Interviewer: What chemical problem does this site pose?

Designer: The target, a bacterial deoxyuridine 5'-triphosphate nucleotidohydrolase, presents strands and loops where hydrophobic patches lie among charged side chains. A binder has to cover the patches while satisfying the polar groups around them. All structures and outcomes here are computed predictions, and real binding may differ.

Interviewer: The target sequence is MNADKIMIELKIKLLDESLAMPRYQHEGDAGLDLPSRIDFTLEPGERATIPTGIAVAIPRGYAGFVLIRSGLAARHGISCVNSPGLIDADYRGEIAVIMINTDKREPLHIHRGDRIAQLVIQKVEEATLLRVKELDETARGEGGFGSTGRAS

The starting 63-residue minibinder is MKEAQIDAIIEEAKKRYSPAQLKKLRAWLRKYLSSDEYNEDPEQELEIYFQLLKNPSFKKQFD

Co-folded model of the target and the binder:
Amino acid sequence: MNADKIMIELKIKLLDESLAMPRYQHEGDAGLDLPSRIDFTLEPGERATIPTGIAVAIPRGYAGFVLIRSGLAARHGISCVNSPGLIDADYRGEIAVIMINTDKREPLHIHRGDRIAQLVIQKVEEATLLRVKELDETARGEGGFGSTGRAS
Amino acid sequence: MKEAQIDAIIEEAKKRYSPAQLKKLRAWLRKYLSSDEYNEDPEQELEIYFQLLKNPSFKKQFD
């Protein structure tokens, strides 16, 4: 076990039993692969909501972030419209990827089971909101040239 | 997905799809959505598919 990594339990419901259980591809990967539930051709400039057949129960204190895999972005110009997609701890619905093909010419051919995105689980804080009339000054906040934060 | 959820998707699709397209769409929904598993909150799941119905490339596959 990696001594620097805290493992959480992520309950996963497979809404489509014919798709493989998602997994981390390599030890230490931050993202869990998400598959396409469908065959679909994403034309140049098109956006589409692609179902994954996966639902999760993220523990309270955490959130899920849906990101396009870097290979799809780099090689095919694919992005998420709401990048990253946010999955709240109380969301139990099917995870979908709101994909957009930013390429001007080439379609992306998605096949059922293709790894189209990744899900990153991250600890998040709930902030107590304090309304103020002014924000605290910092050396950097309103400072012009020559002012920086210093070792105390 | 339950047959009632498929019926709801078909009803929404009637706004844009022809009868011939609806027949093909129902077959498609059964192929991809007829798992014995279902979500306890089906309205969240249906919105995903309502958005897919509006996609011109998705609709075209049922021509």

Is the binder's S57F variant predicted to bind less well than this first baseline?

Designer: Yes, less well. In helix 4, S57 touches target F40 and hydrogen-bonds to target E46. The variant has no reliable pose, but phenylalanine removes the hydroxyl and may be too bulky.

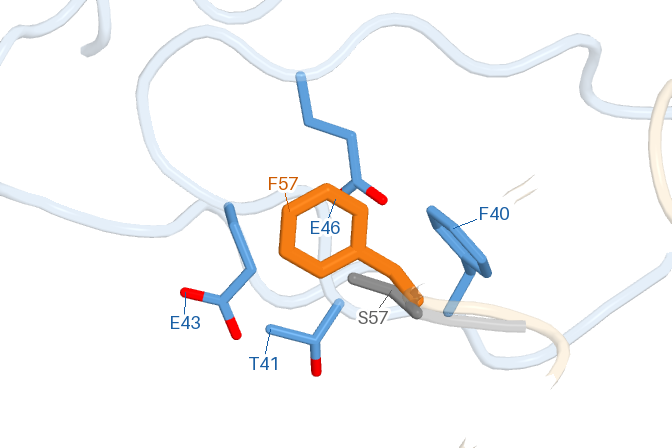
S57F laid onto the earlier pose, with the old side chain gray, the new one orange, and target F40, T41, E43 and E46 blue. Throughout, dashed lines are the polar contacts of just the one model drawn; the discussion ignores those that don't recur across predictions.

Interviewer: With F58L next door, would the modelled grip be firmer?

Designer: No, about as firm. F58 rests against target F40, which leucine only grazes. Binder N55 gains packing with target E46, perhaps compensating.

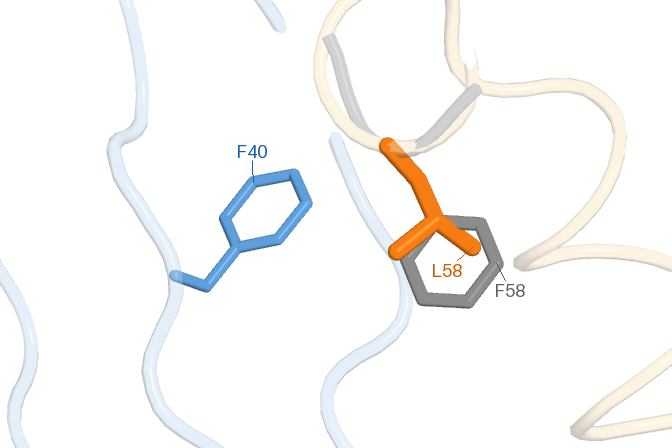
F58L beside target F40.

Interviewer: Where does S35N stand in predicted binding?

Designer: Behind the baseline. S35, in the loop after helix 2, hydrogen-bonds to the backbone of target L15. Asparagine yields no dependable pose; its longer side chain may not fit that bond's geometry.

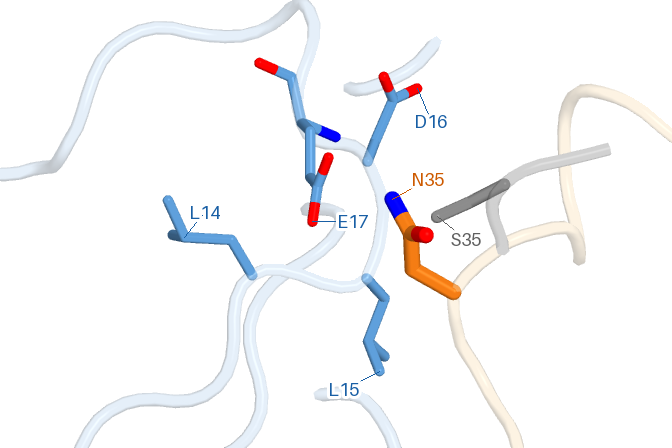
S35N near target L14, L15, D16 and E17.

Interviewer: Suppose I48T is present. Is the binder expected to be poorer?

Designer: No, about as good. In helix 3, I48 contacts target E94 and A96, whereas threonine meets T49 and P51. This looks like an even trade, and I48 stays.

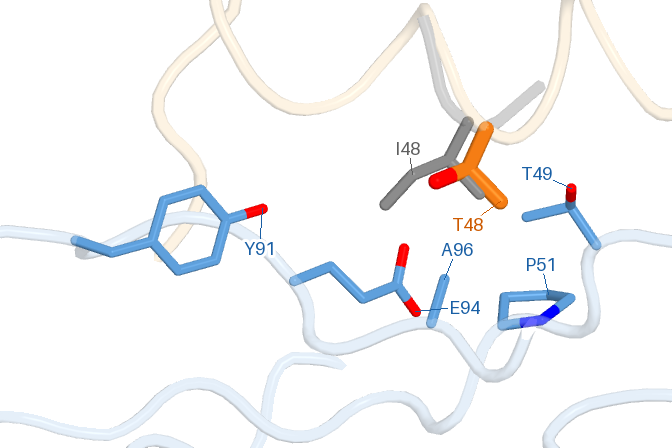
I48T among target T49, P51, Y91, E94 and A96.

Interviewer: Does N55T weaken predicted binding?

Designer: No, it improves it and becomes the baseline. N55, in the loop before helix 4, touches target F40 and hydrogen-bonds to E46 and the R47 backbone. Threonine instead nestles against target E46 and A48, while binder S57 gains a backbone hydrogen bond to E46. A compact, branched side chain may seat this loop better.

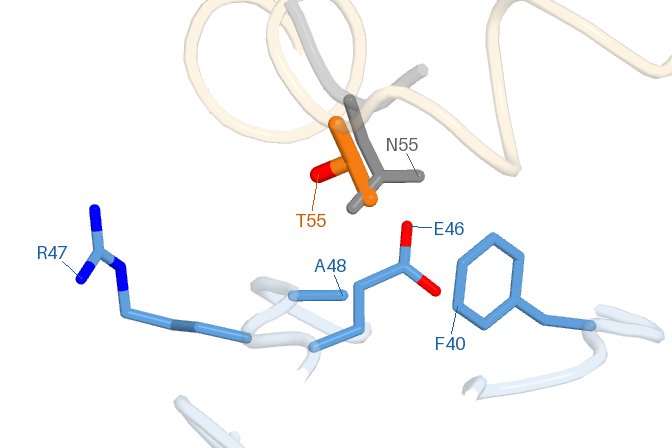
N55T with target F40, E46, R47 and A48.

Interviewer: Would L33W give a firmer hold in the prediction?

Designer: No, a looser one. L33, just after helix 2, lies against target R37. Tryptophan leaves the pose uncertain, possibly because its rigid rings cannot fit as leucine does.

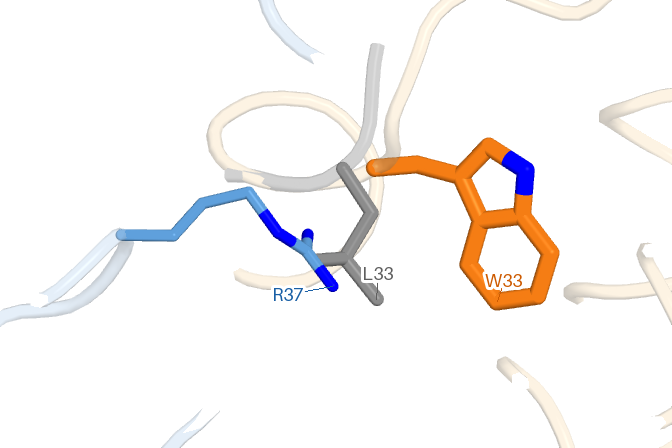
L33W beside target R37.

Interviewer: Where do the predictions place S57R?

Designer: Far behind the baseline. Serine touches target F40 and holds E46 through both side chain and backbone. Arginine could in principle pair with that glutamate, yet no trustworthy pose emerges. As with phenylalanine, size may be the obstacle.

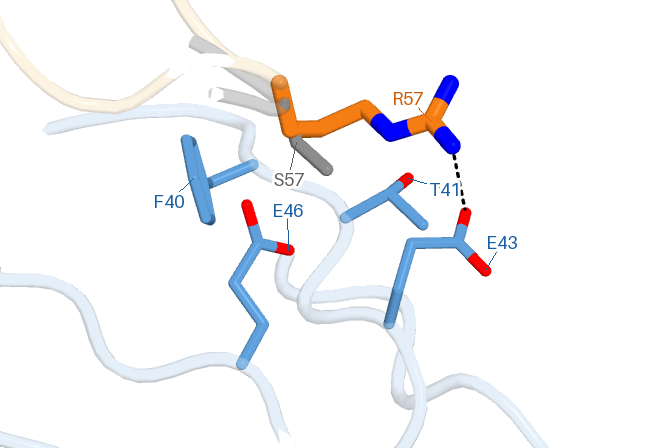
S57R near target F40, T41, E43 and E46.

Interviewer: Suppose the substitution is L33H. Is that a poorer binder computationally?

Designer: Yes, poorer, again without a reliable pose. Both ring-shaped replacements fall short, suggesting that the hydrocarbon stem of target R37 prefers leucine's flexible aliphatic surface.

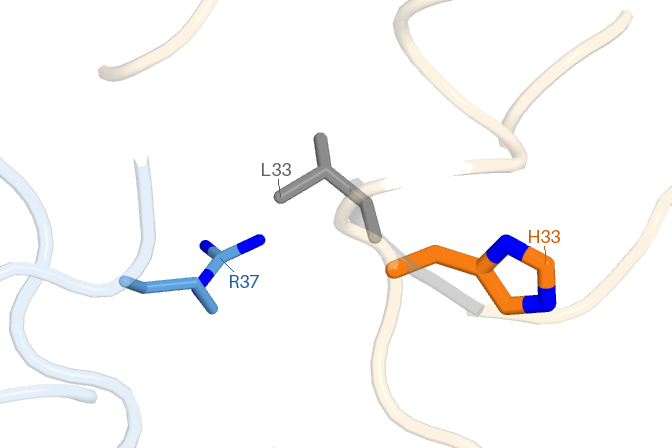
L33H beside target R37.

Interviewer: Is T55V expected to bind less well?

Designer: No, just as well. Valine keeps threonine's contacts with target E46 and A48 and adds F40. Their shared branched shape probably matters more than the hydroxyl. T55 stays.

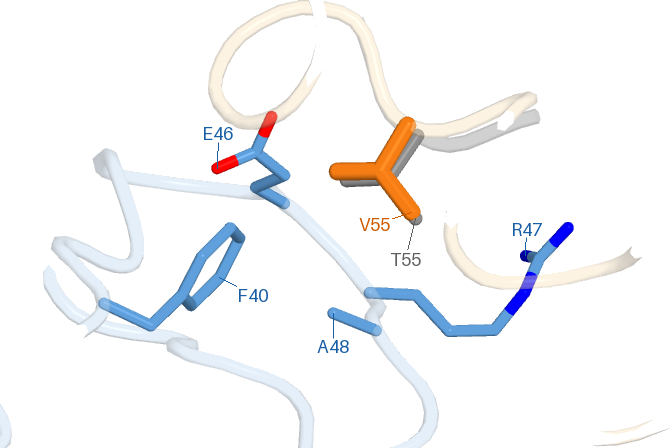
T55V with target F40, E46, R47 and A48.

Interviewer: Would N39A tighten the modelled hold?

Designer: Yes, and it joins the baseline. In the loop before helix 3, N39 by now only brushes target K13, R92, G93 and E94. Alanine sits against R92 and G93, and binder E45, L52 and T55 gain packing. Removing a poorly engaged amide may let the surfaces close.

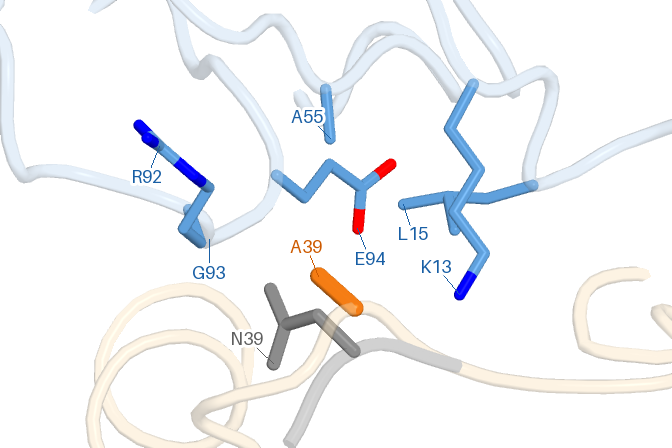
N39A among target K13, L15, A55, R92, G93 and E94.

Interviewer: How does Y17F compare in predicted binding?

Designer: Level with the baseline, so it is not kept. Neither residue at this loop position steadily touches the target, and contacts elsewhere shift without net benefit.

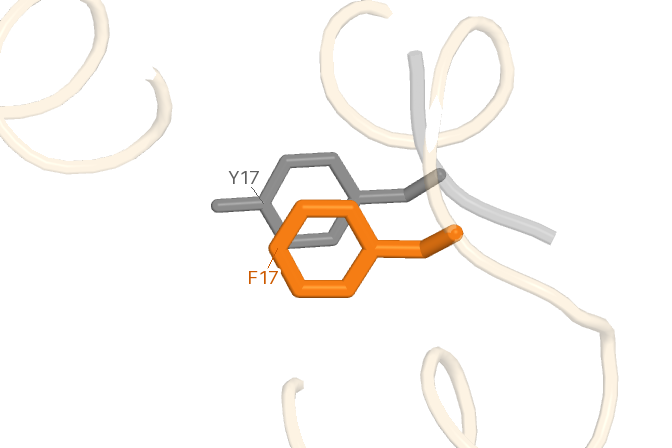
Y17F, with no target residue close enough to draw.

Interviewer: Suppose E45Q is present. Does the predicted binding suffer?

Designer: No, it improves, and the substitution is carried forward. E45 in helix 3 touches target G93 and E94 and bonds to the E94 backbone, but that puts negative charges together. Glutamine still touches and hydrogen-bonds to E94, presumably without the repulsion.

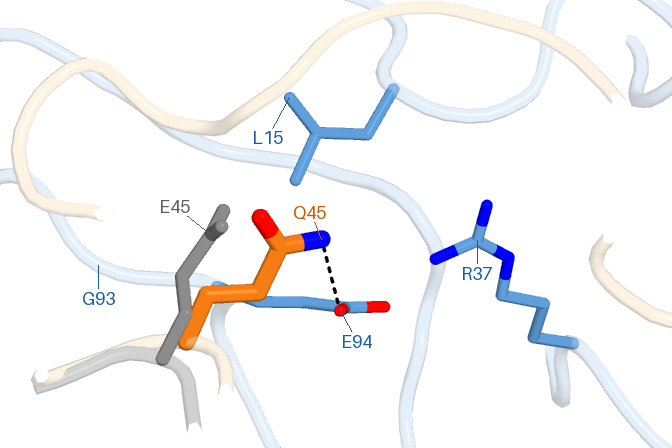
E45Q near target L15, R37, G93 and E94.

Interviewer: Does the Q5F variant bind less well in the model?

Designer: No, better, making it the baseline. Neither side chain at this helix 1 position makes lasting target contact. Binder Y32 regains a backbone hydrogen bond to target R37 and packing with I38, but the contacts don't explain how this substitution brings that about.

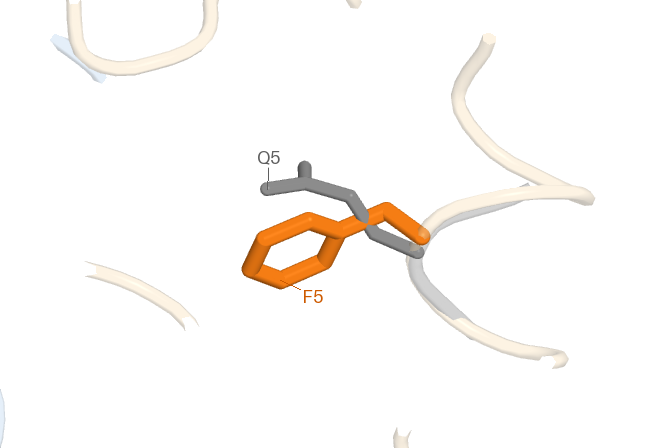
Q5F, with no target residue close enough to draw.

Interviewer: With Q44W, would the expected grip be firmer?

Designer: No, far weaker. Q44 in helix 3 leans on target Y91 and hydrogen-bonds to the backbone of R92 and G93. Tryptophan loses those bonds and scarcely reaches Y91. Binder S35 also loses its bond to target L15, suggesting that the bulk disturbs the neighboring loop.

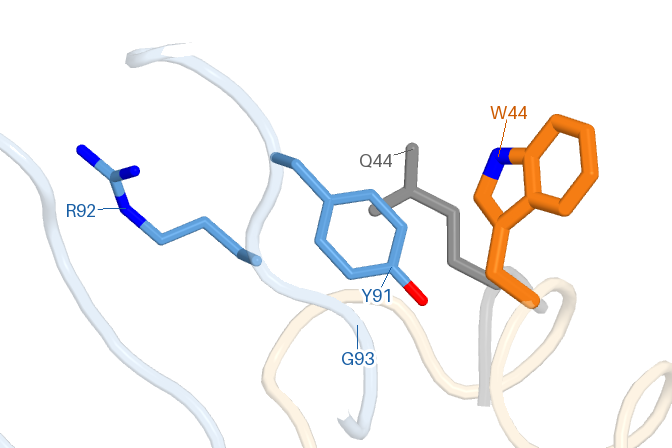
Q44W with target Y91, R92 and G93.

Interviewer: Where does F58L stand in the predictions against this baseline?

Designer: Behind it. Leucine, like phenylalanine, contacts target F40, but backbone-directed hydrogen bonds from binder D41 to target R92 and binder T55 to target R47 disappear. Gains at target D39 apparently don't compensate. A substitution that is neutral in one background can cost something in another.

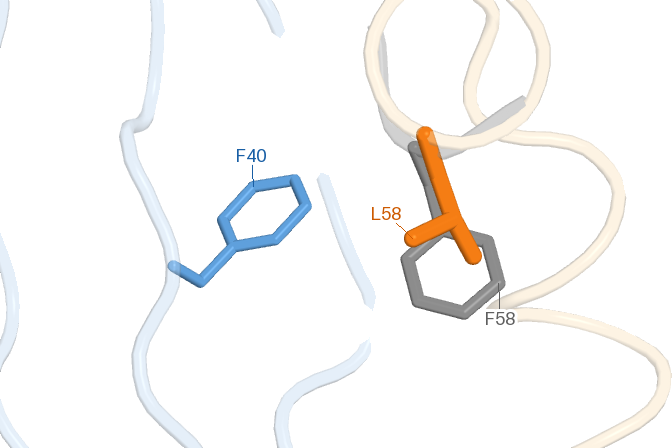
F58L beside target F40.

Interviewer: Suppose the step is P56F. Is the modelled binder poorer?

Designer: Yes, far poorer. P56 in helix 4 only skims target E46, and phenylalanine finds no stable contact. Binder E40 and D41 lose their backbone bonds to target R92. Proline's rigidity may set the start of the helix, though that is an inference.

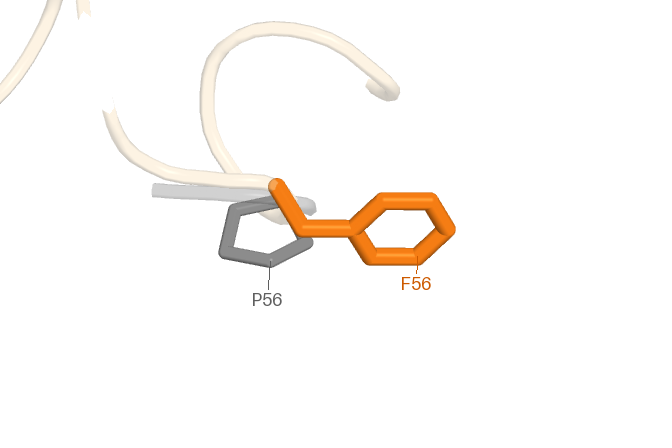
P56F, with the old binder laid onto the new pose and no target residue close enough to draw.

Interviewer: Which design is best overall?

Designer: The one carrying Q5F/N39A/E45Q/N55T. It is predicted to bind far better than the start, with a confidently modelled interface.

Its sequence is MKEAFIDAIIEEAKKRYSPAQLKKLRAWLRKYLSSDEYAEDPEQQLEIYFQLLKTPSFKKQFD

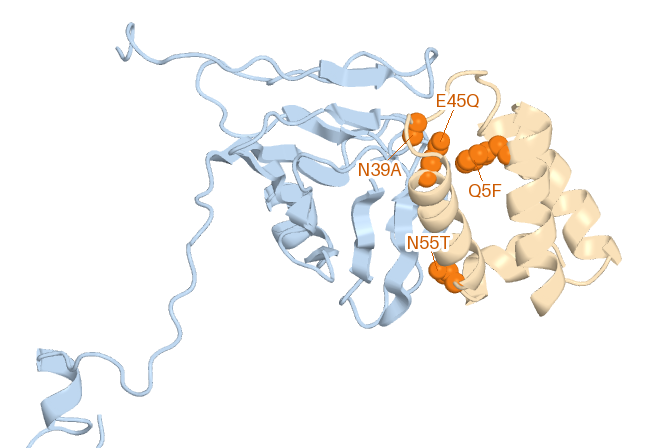
The final complex, with the target pale blue, the binder pale orange and side chains differing from the start as orange spheres.

Interviewer: What does this target want from a binder?

Designer: The predictions favor hydrophobic cover with closely fitted hydrogen bonds. Binder W28 and Y32 cover target I38, and Y49 bonds to target R37 and E94, although no step tests those positions. Binder L33 suits target R37, and F58 is the safer partner for target F40.

Along the binder's central loop, they favor serine at 35 for the target L15 backbone and a small alanine at 39, with E40 and D41 pairing backbone to backbone with target R92. In helix 3, glutamine at 44 serves the target's R92 and G93 backbone, neutral glutamine at 45 suits target E94, and 48 accepts isoleucine or threonine. Near target E46, they favor threonine or valine at 55, proline at 56 and serine at 57. Phenylalanine at 5 helps for unclear reasons.

They disfavor rings at binder position 33, asparagine at 35, bulky replacements at 44, 56 and 57, and a negative charge at 45 facing target E94.